The site on human Neuralized-like protein 4 (NEURL4) posed a mixed chemical problem. Its strands presented aromatic and aliphatic side chains, while its loops carried charges of both signs, so a binder had to cover a greasy surface and also accommodate the polar groups around it. Every structure here was computed, and every effect on binding came from a prediction model's assessment of the interface rather than from measurement.

Target sequence: TLEFLENHGKNILLSNGNRTATRVASYNQGIVVINQPLVPQLLVQVRIDFLNRQWTSSLVLGVITCAPERLNFPASACALKRAAWLLRGRGVFHNGLKICEKFGPNLDTCPEGTILGLRLDSSGGLHLHVNGVDQGVAVPDVPQPCHALVDLYGQCEQVTIVNP

Starting minibinder, 80 residues: SKYRVTIEVEGDPEALKRVALMIRWIAEKLGLKVEIEVKDGKLRITFEGLSEELAKELAEYLKLLAEDWGLKVEVKIEES

Computed backbone of the complex, before any changes:
């Protein structure tokens, strides 16, 4: 069963059998990680449950390629300098470096109810899905094992794993 | 001034192949010219024509990238 790991950002409260993550303070310290590594047959899906449009930026979505159980998370995912491939706004970031200016939809404008998905293809390419629609390959080869990560940043205050 | 970053990477042959392809992809996305060659079972990767700031940032980035794939890496920055 897919769940968020108990190792998470300091401002996160887990509920709903660890399938729902809520950021309960501030605008940051909201990193959560999915407990199972991505494999080609697995599409990890999270729904945006609650947004606070007071903030201009929203969630970051991506993967980490290091073991997540003992990792010390920074205040935000974009401060990760190692083992991280991230989607923020329309950009693709790797270990703090912006690699691509424009990929997929702008995550900062996704409304409540949006279902965001991540999966690997058979070549190790990372795909983003939005409301069931494959947006293509964001990153051509991600080292395995890797785990899906969501940073409940700024606008994004709650997400739920909606995998069956 | 212009700078050159050279890294030499060694380790598992499959990891070397994947890292080489990833570095070429990254170079393309950043608009940088890269030379990648194999010498004595090591991968040598060279970026030319860099500002000092980008050379330092890229060197650190490439070192950590290679280490994330479990590879041994040595990095050199030179003014060119």
């Amino acid at each position: 069963t897919l769940e968020f790991l108990e190792n998470h950002g300091k401002n996160i409260l887990l509920s709903n059998g660890n399938r729902t993550a809520t950021r309960v303070a501030s605008y940051n310290q909201g990193i959560v990680v999915i407990n199972q590594p991505l494999v080609p047959q697995l599409l990890v899906q999270v729904r945006i449950d609650f947004l606070n449009r007071q903030w201009t930026s929203s969630l970051v979505l991506g993967v980490i390629t290091c073991a997540p159980e003992r990792l010390n998370f920074p205040a935000s995912a974009c401060a990760l300098k190692r083992a991280a491939w991230l989607l923020r706004g329309r950009g693709v970031f790797h270990n703090g470096l912006k690699i691509c200016e424009k990929f997929g939809p702008n995550l900062d404008t996704c409304p409540e109810g949006t279902i965001l998905g991540l999966r690997l293809d058979s070549s190790g390419g990372l795909h983003l899905h939005v409301n069931g629609v494959d947006q293509g390959v964001a990153v051509p080869d991600v080292p395995q094992p890797c785990h899906a990560l969501v940073d409940l940043y700024g606008q994004c205050e709650q997400v739920t794993i909606v995998n069956p | 001034s212009k700078y050159r970053v050279t890294i030499e990477v060694e380790g598992d042959p499959e990891a070397l192949k994947r890292v080489a392809l990833m570095i070429r992809w990254i170079a393309e996305k950043l608009g940088l010219k890269v030379e990648i060659e194999v010498k004595d079972g090591k991968l040598r990767i060279t970026f030319e024509g860099l500002s000092e700031e980008l050379a330092k940032e890229l060197a650190e980035y490439l070192k950590l990238l290679a280490e994330d794939w479990g590879l041994k890496v040595e990095v050199k920055i030179e003014e060119s």

On the binder's first helix, Arg18 formed a salt bridge with target Asp141, Met22 lay against Trp85, Pro140 and Asp141, and Trp25 covered Ile99 and Pro140. On the second, Tyr61 hydrogen-bonded to target His94, Leu65 touched that histidine, and Trp69 met Pro143. Binder Leu64, Glu67 and Asp68 gathered around target Arg82.

In round 1, K2R and F47I were predicted to be tolerated, scoring about level with the start. Neither loop position 2 nor position 47, on the third strand, engaged the target before or after. The start remained the working design.

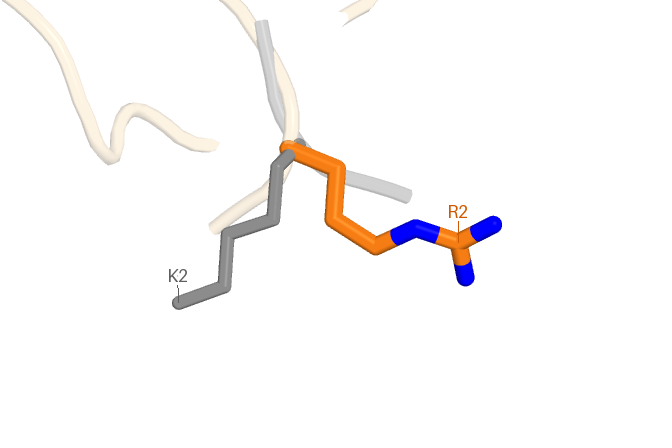
K2R, with the old binder overlaid on the new pose, the old side chain gray and the new orange; target residues, blue in close-ups, are too distant to appear. Only one of the repeated predictions is pictured each time, with dashes for its possible hydrogen bonds; the text follows the consensus of the predictions, so the two can differ.

Round 2 combined R18H and M22V, which scored below the working design and were dropped. The model could not place this binder reliably. Histidine is shorter than arginine and mostly neutral, and valine reaches less far than methionine, so either could have undermined the contacts around target Asp141 and Trp85.

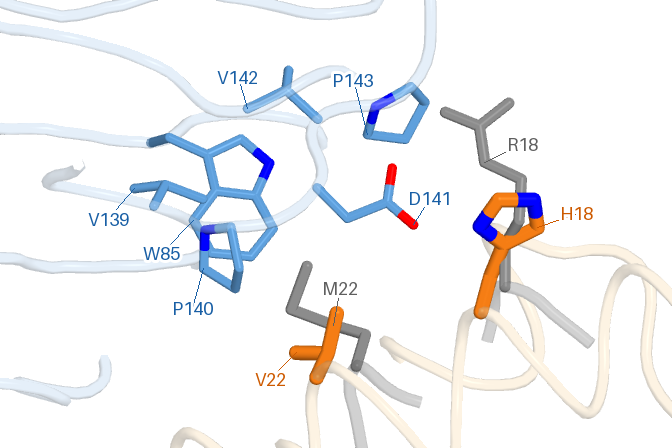
M22V and R18H, with target Trp85 and Val139 through Pro143.

The predicted effect of I26F with F47I, in round 3, was strongly negative. Binder Ile26, on the first helix, had only grazed target Ile99, and the discarded variant had no dependable pose. Since F47I had been tolerated earlier, crowding by the ring at position 26 seemed the likelier cause.

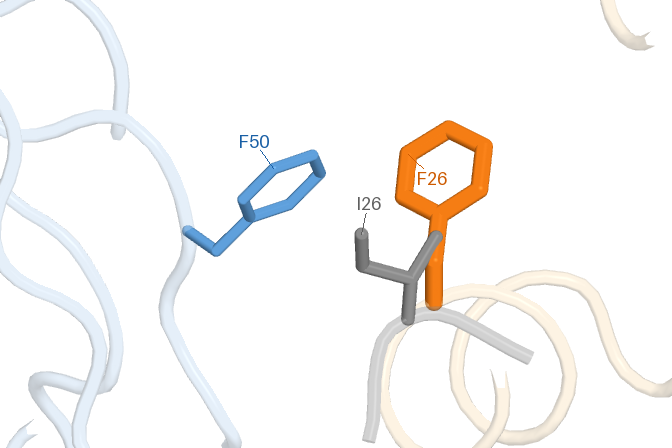
I26F, with the old binder overlaid on the new pose and target Phe50 drawn.

Round 4 paired M22L with F47I and scored about the same as the working design, which stayed unchanged. Leu22 kept target Trp85 but gave up Pro140 and Asp141. Binder Arg18 and Lys29 gained contacts with target Pro143 and Cys100 while Leu64 and Leu65 lost theirs, possibly an even trade.

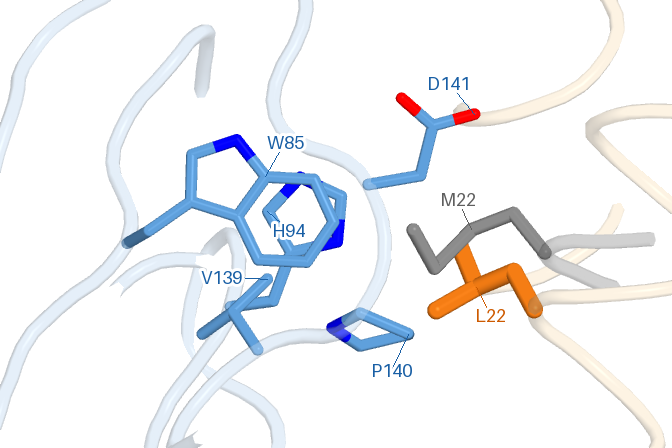
M22L, with target Trp85, His94, Pro140 and Asp141.

In round 5, L21R and F47I scored slightly above the working design and were both carried forward. Neither position 21, on the first helix, nor position 47 held a consistent target contact, so the contacts did not explain this small gain.

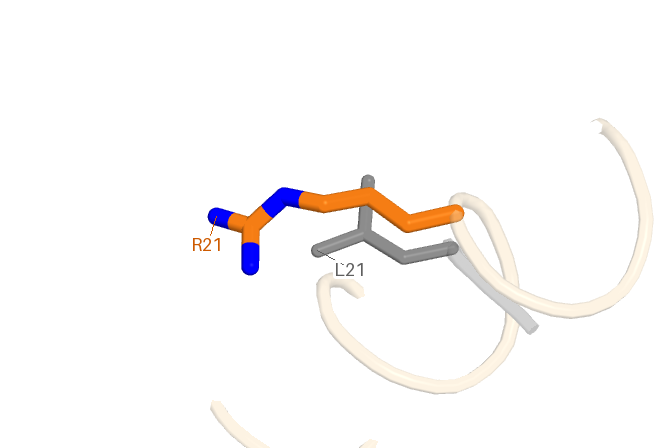
L21R, with no target residue near enough to draw.

R21L and L54F, in round 6, made little predicted difference and were not kept. Position 21 stayed unengaged, while Phe54 on the second helix reached target Leu97, as did binder Glu57. Losses elsewhere, including the salt bridge from Glu67 to target Arg82, may have cancelled the added packing.

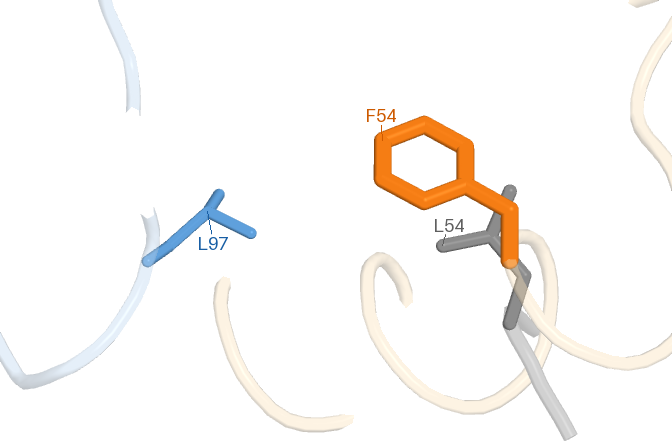
L54F, with target Leu97.

Round 7 made the single substitution W25I, which was predicted to be severely damaging and was rejected. The tryptophan had spanned target Ile99 and Pro140, and without it no trustworthy pose emerged. A small, branched side chain probably could not replace the broad face of the indole.

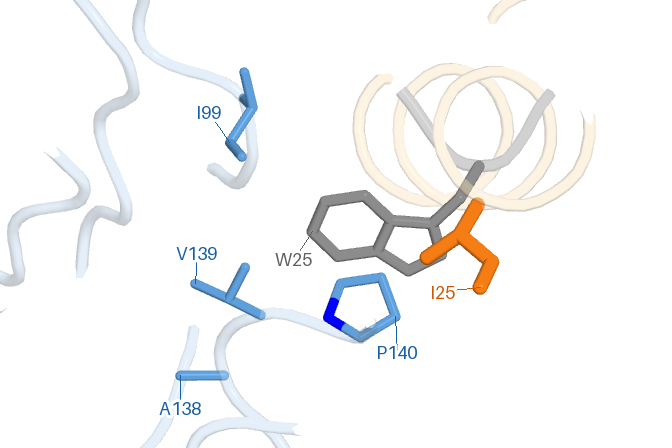
W25I, with target Ile99, Ala138, Val139 and Pro140.

Round 8 brought R21L and L64I, and the predicted effect was positive. Binder Leu64 had only brushed target Lys81, Arg82 and Asn95, whereas Ile64 rested against Arg82, perhaps fitting its aliphatic stem. Position 21 made no lasting contact either way, though its share of the gain was not isolated. Both substitutions entered the working design.

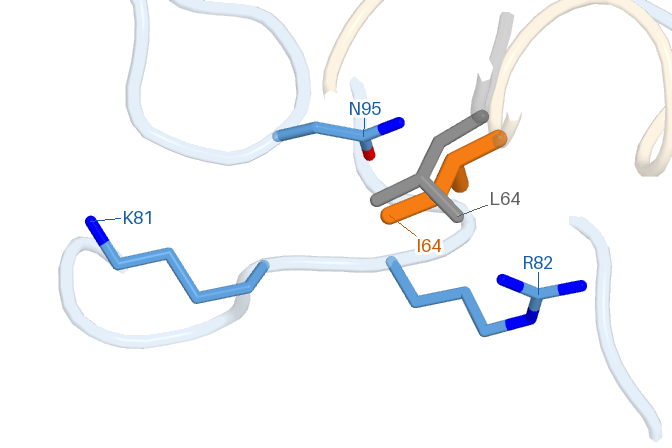
L64I, with target Lys81, Arg82 and Asn95.

With I26V and I64L, round 9 scored below the working design and was set aside. Val26 met target Ile99 and Leu64 still met Arg82, but binder Met22, Leu65 and Trp69 lost their respective contacts with Trp85, His94 and Asp141. This suggested a subtle shift in the seating of both helices.

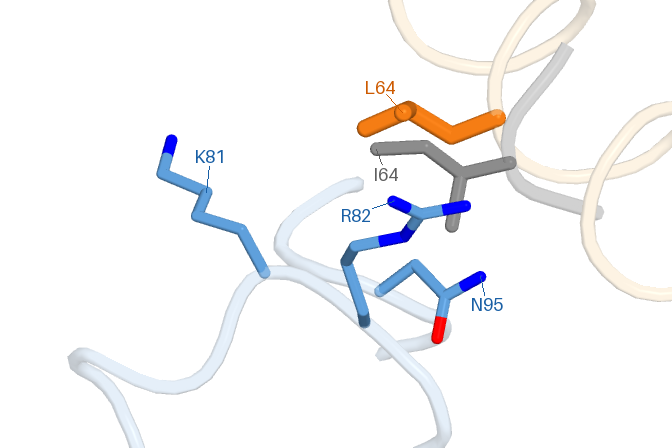
I64L, with target Lys81, Arg82 and Asn95.

Round 10 introduced R18Y, L21R, M22L and L58M, together predicted to be advantageous. Tyr18 hydrogen-bonded to the backbone of target Asp141 and lay against that residue and Pro143, while Arg21 took over the salt bridge. Leu22 retained only Trp85, and Met58 on the second helix settled onto target Leu97, which leucine had scarcely reached. Dividing packing and charge pairing between positions 18 and 21 may have helped, but no substitution could be credited alone. All four were kept.

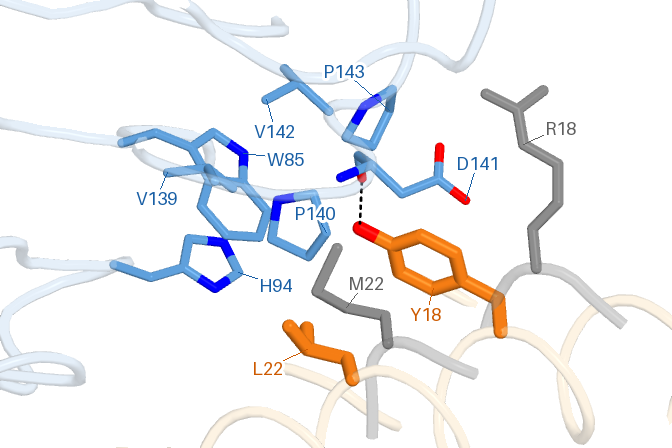
M22L and R18Y, with target Trp85, His94 and Val139 through Pro143.

In round 11, E14R, L30M, I64L and D68E scored above the working design and were adopted. Asp68 had formed a salt bridge with target Arg82. Glu68 instead packed against Arg82 and Ala83 and hydrogen-bonded to Asn95 and the Ala83 backbone. Aspartate had made those bonds in the starting design, and the longer side chain may have helped recover them. On the first helix, Met30 preserved leucine's contact with target Ile99 and position 14 stayed free. Binder Leu64 gave up Arg82 and only skimmed Lys81.

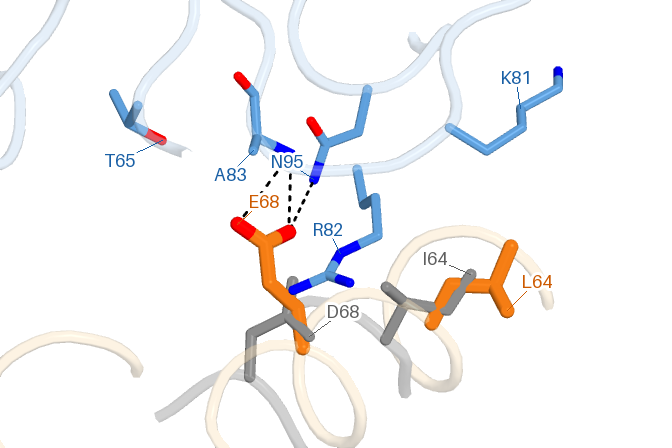
D68E and I64L, with target Thr65, Lys81, Arg82, Ala83 and Asn95.

I47L and S80E were predicted to be tolerated in round 12, with no gain to carry forward. Neither the strand position nor the terminal residue engaged the target. Binder Trp25 and Lys29 picked up target Val139 and Ile99, while Glu68 lost its packing against Ala83.

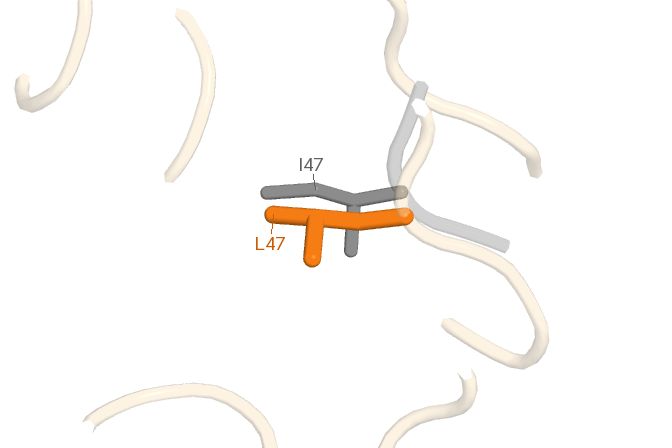
I47L, with no target residue within drawing distance.

Round 13 tried G31R, V34L and K63A, for a slightly positive predicted effect, and all were retained. These positions, in a loop, the second strand and the second helix, had no stable target contact. Binder Lys29 gained target Ile99 and Met30 gained Leu97, so any benefit was probably indirect.

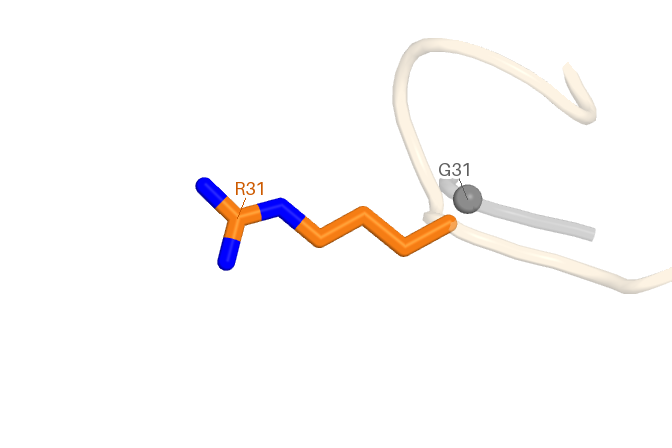
G31R, with no target residue close enough to show.

R14E, E79L and S80E scored on a par with the working design in round 14 and were left out. None of these positions, including 79 on the fourth strand, held onto the target before or after. Binder Leu64 came to rest on target Lys81 without evident benefit.

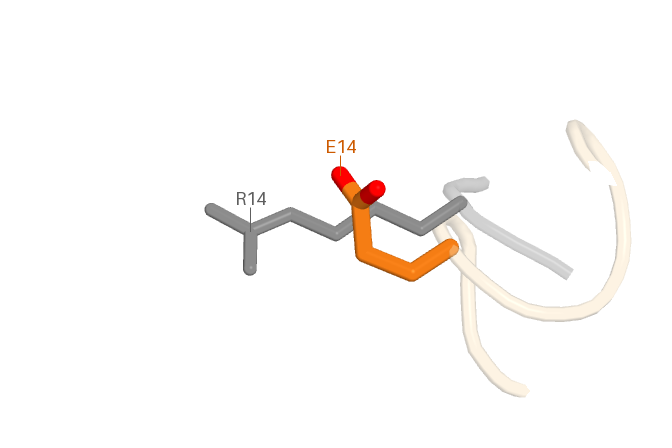
R14E, with no target residue in drawing range.

Round 15 combined L54V and L65H, which scored far below the working design and were discarded. Leu54 had lightly touched target Leu97, and Leu65 had grazed His94 and Asn95. The variant could not be placed with confidence. Valine's poor helix propensity or a polar ring at position 65 might have disturbed the second helix.

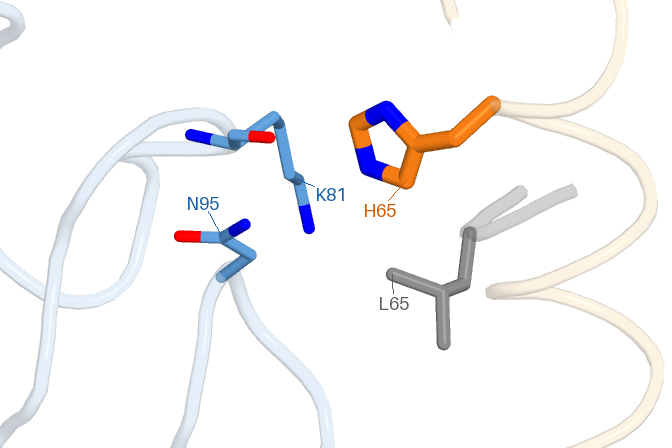
L65H, with the old binder overlaid on the new pose and target Lys81 and Asn95 drawn.

In round 16, R14E with I47L was predicted to be advantageous, and both were kept. Neither residue contacted the target consistently, and binder Met30 lost target Leu97. Each substitution had earlier appeared in a neutral combination, and the contacts left this gain unexplained.

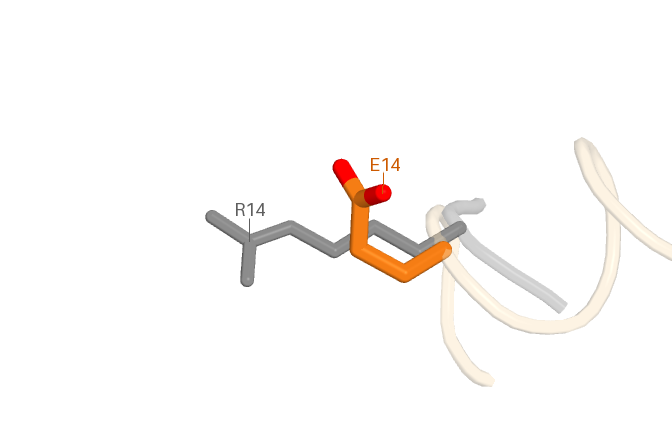
R14E, with no target residue near enough to appear.

The design from round 16 was the best overall and scored far above the start: SKYRVTIEVEGDPEALKYVARLIRWIAEKMRLKLEIEVKDGKLRITLEGLSEELAKEMAEYLALLAEEWGLKVEVKIEES

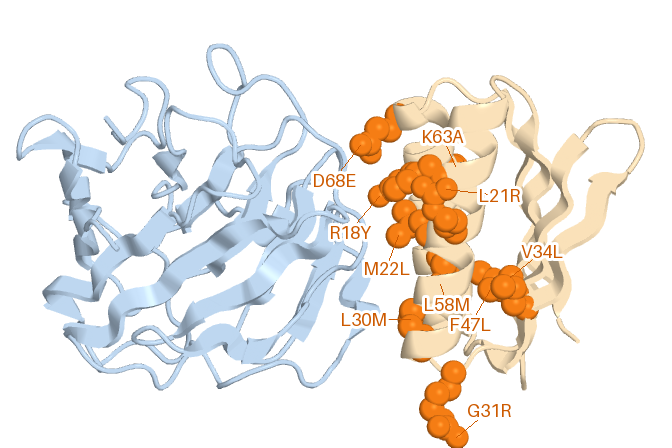
The final complex, with the target pale blue, the binder pale orange and side chains that differ from the start as orange spheres.

The predictions favored a binder that covered target Trp85, Leu97 and Ile99 with nonpolar side chains from two helices. The clearest requirement was a broad aromatic at position 25, where tryptophan spanned Trp85, Ile99 and Pro140 in the confidently modelled final interface. Around it, binder Leu22 met Trp85, while Ile26, Lys29 and Met30 met Ile99. Binder Glu57, Met58 and Tyr61 covered Leu97, and the tyrosine, never varied, also hydrogen-bonded to His94.

At the target's loops, the favored combinations placed tyrosine at binder position 18 and arginine at 21 against Asp141, kept Trp69 on Pro143, and offered glutamate at 68 to Asn95 and the Ala83 backbone. The predictions argued against shrinking Trp25 to isoleucine. Less directly, since the substitutions came in pairs, they also disfavored enlarging or trimming Ile26, combining His18 with Val22, and replacing the lightly engaged leucines at 54 and 65 with valine and histidine.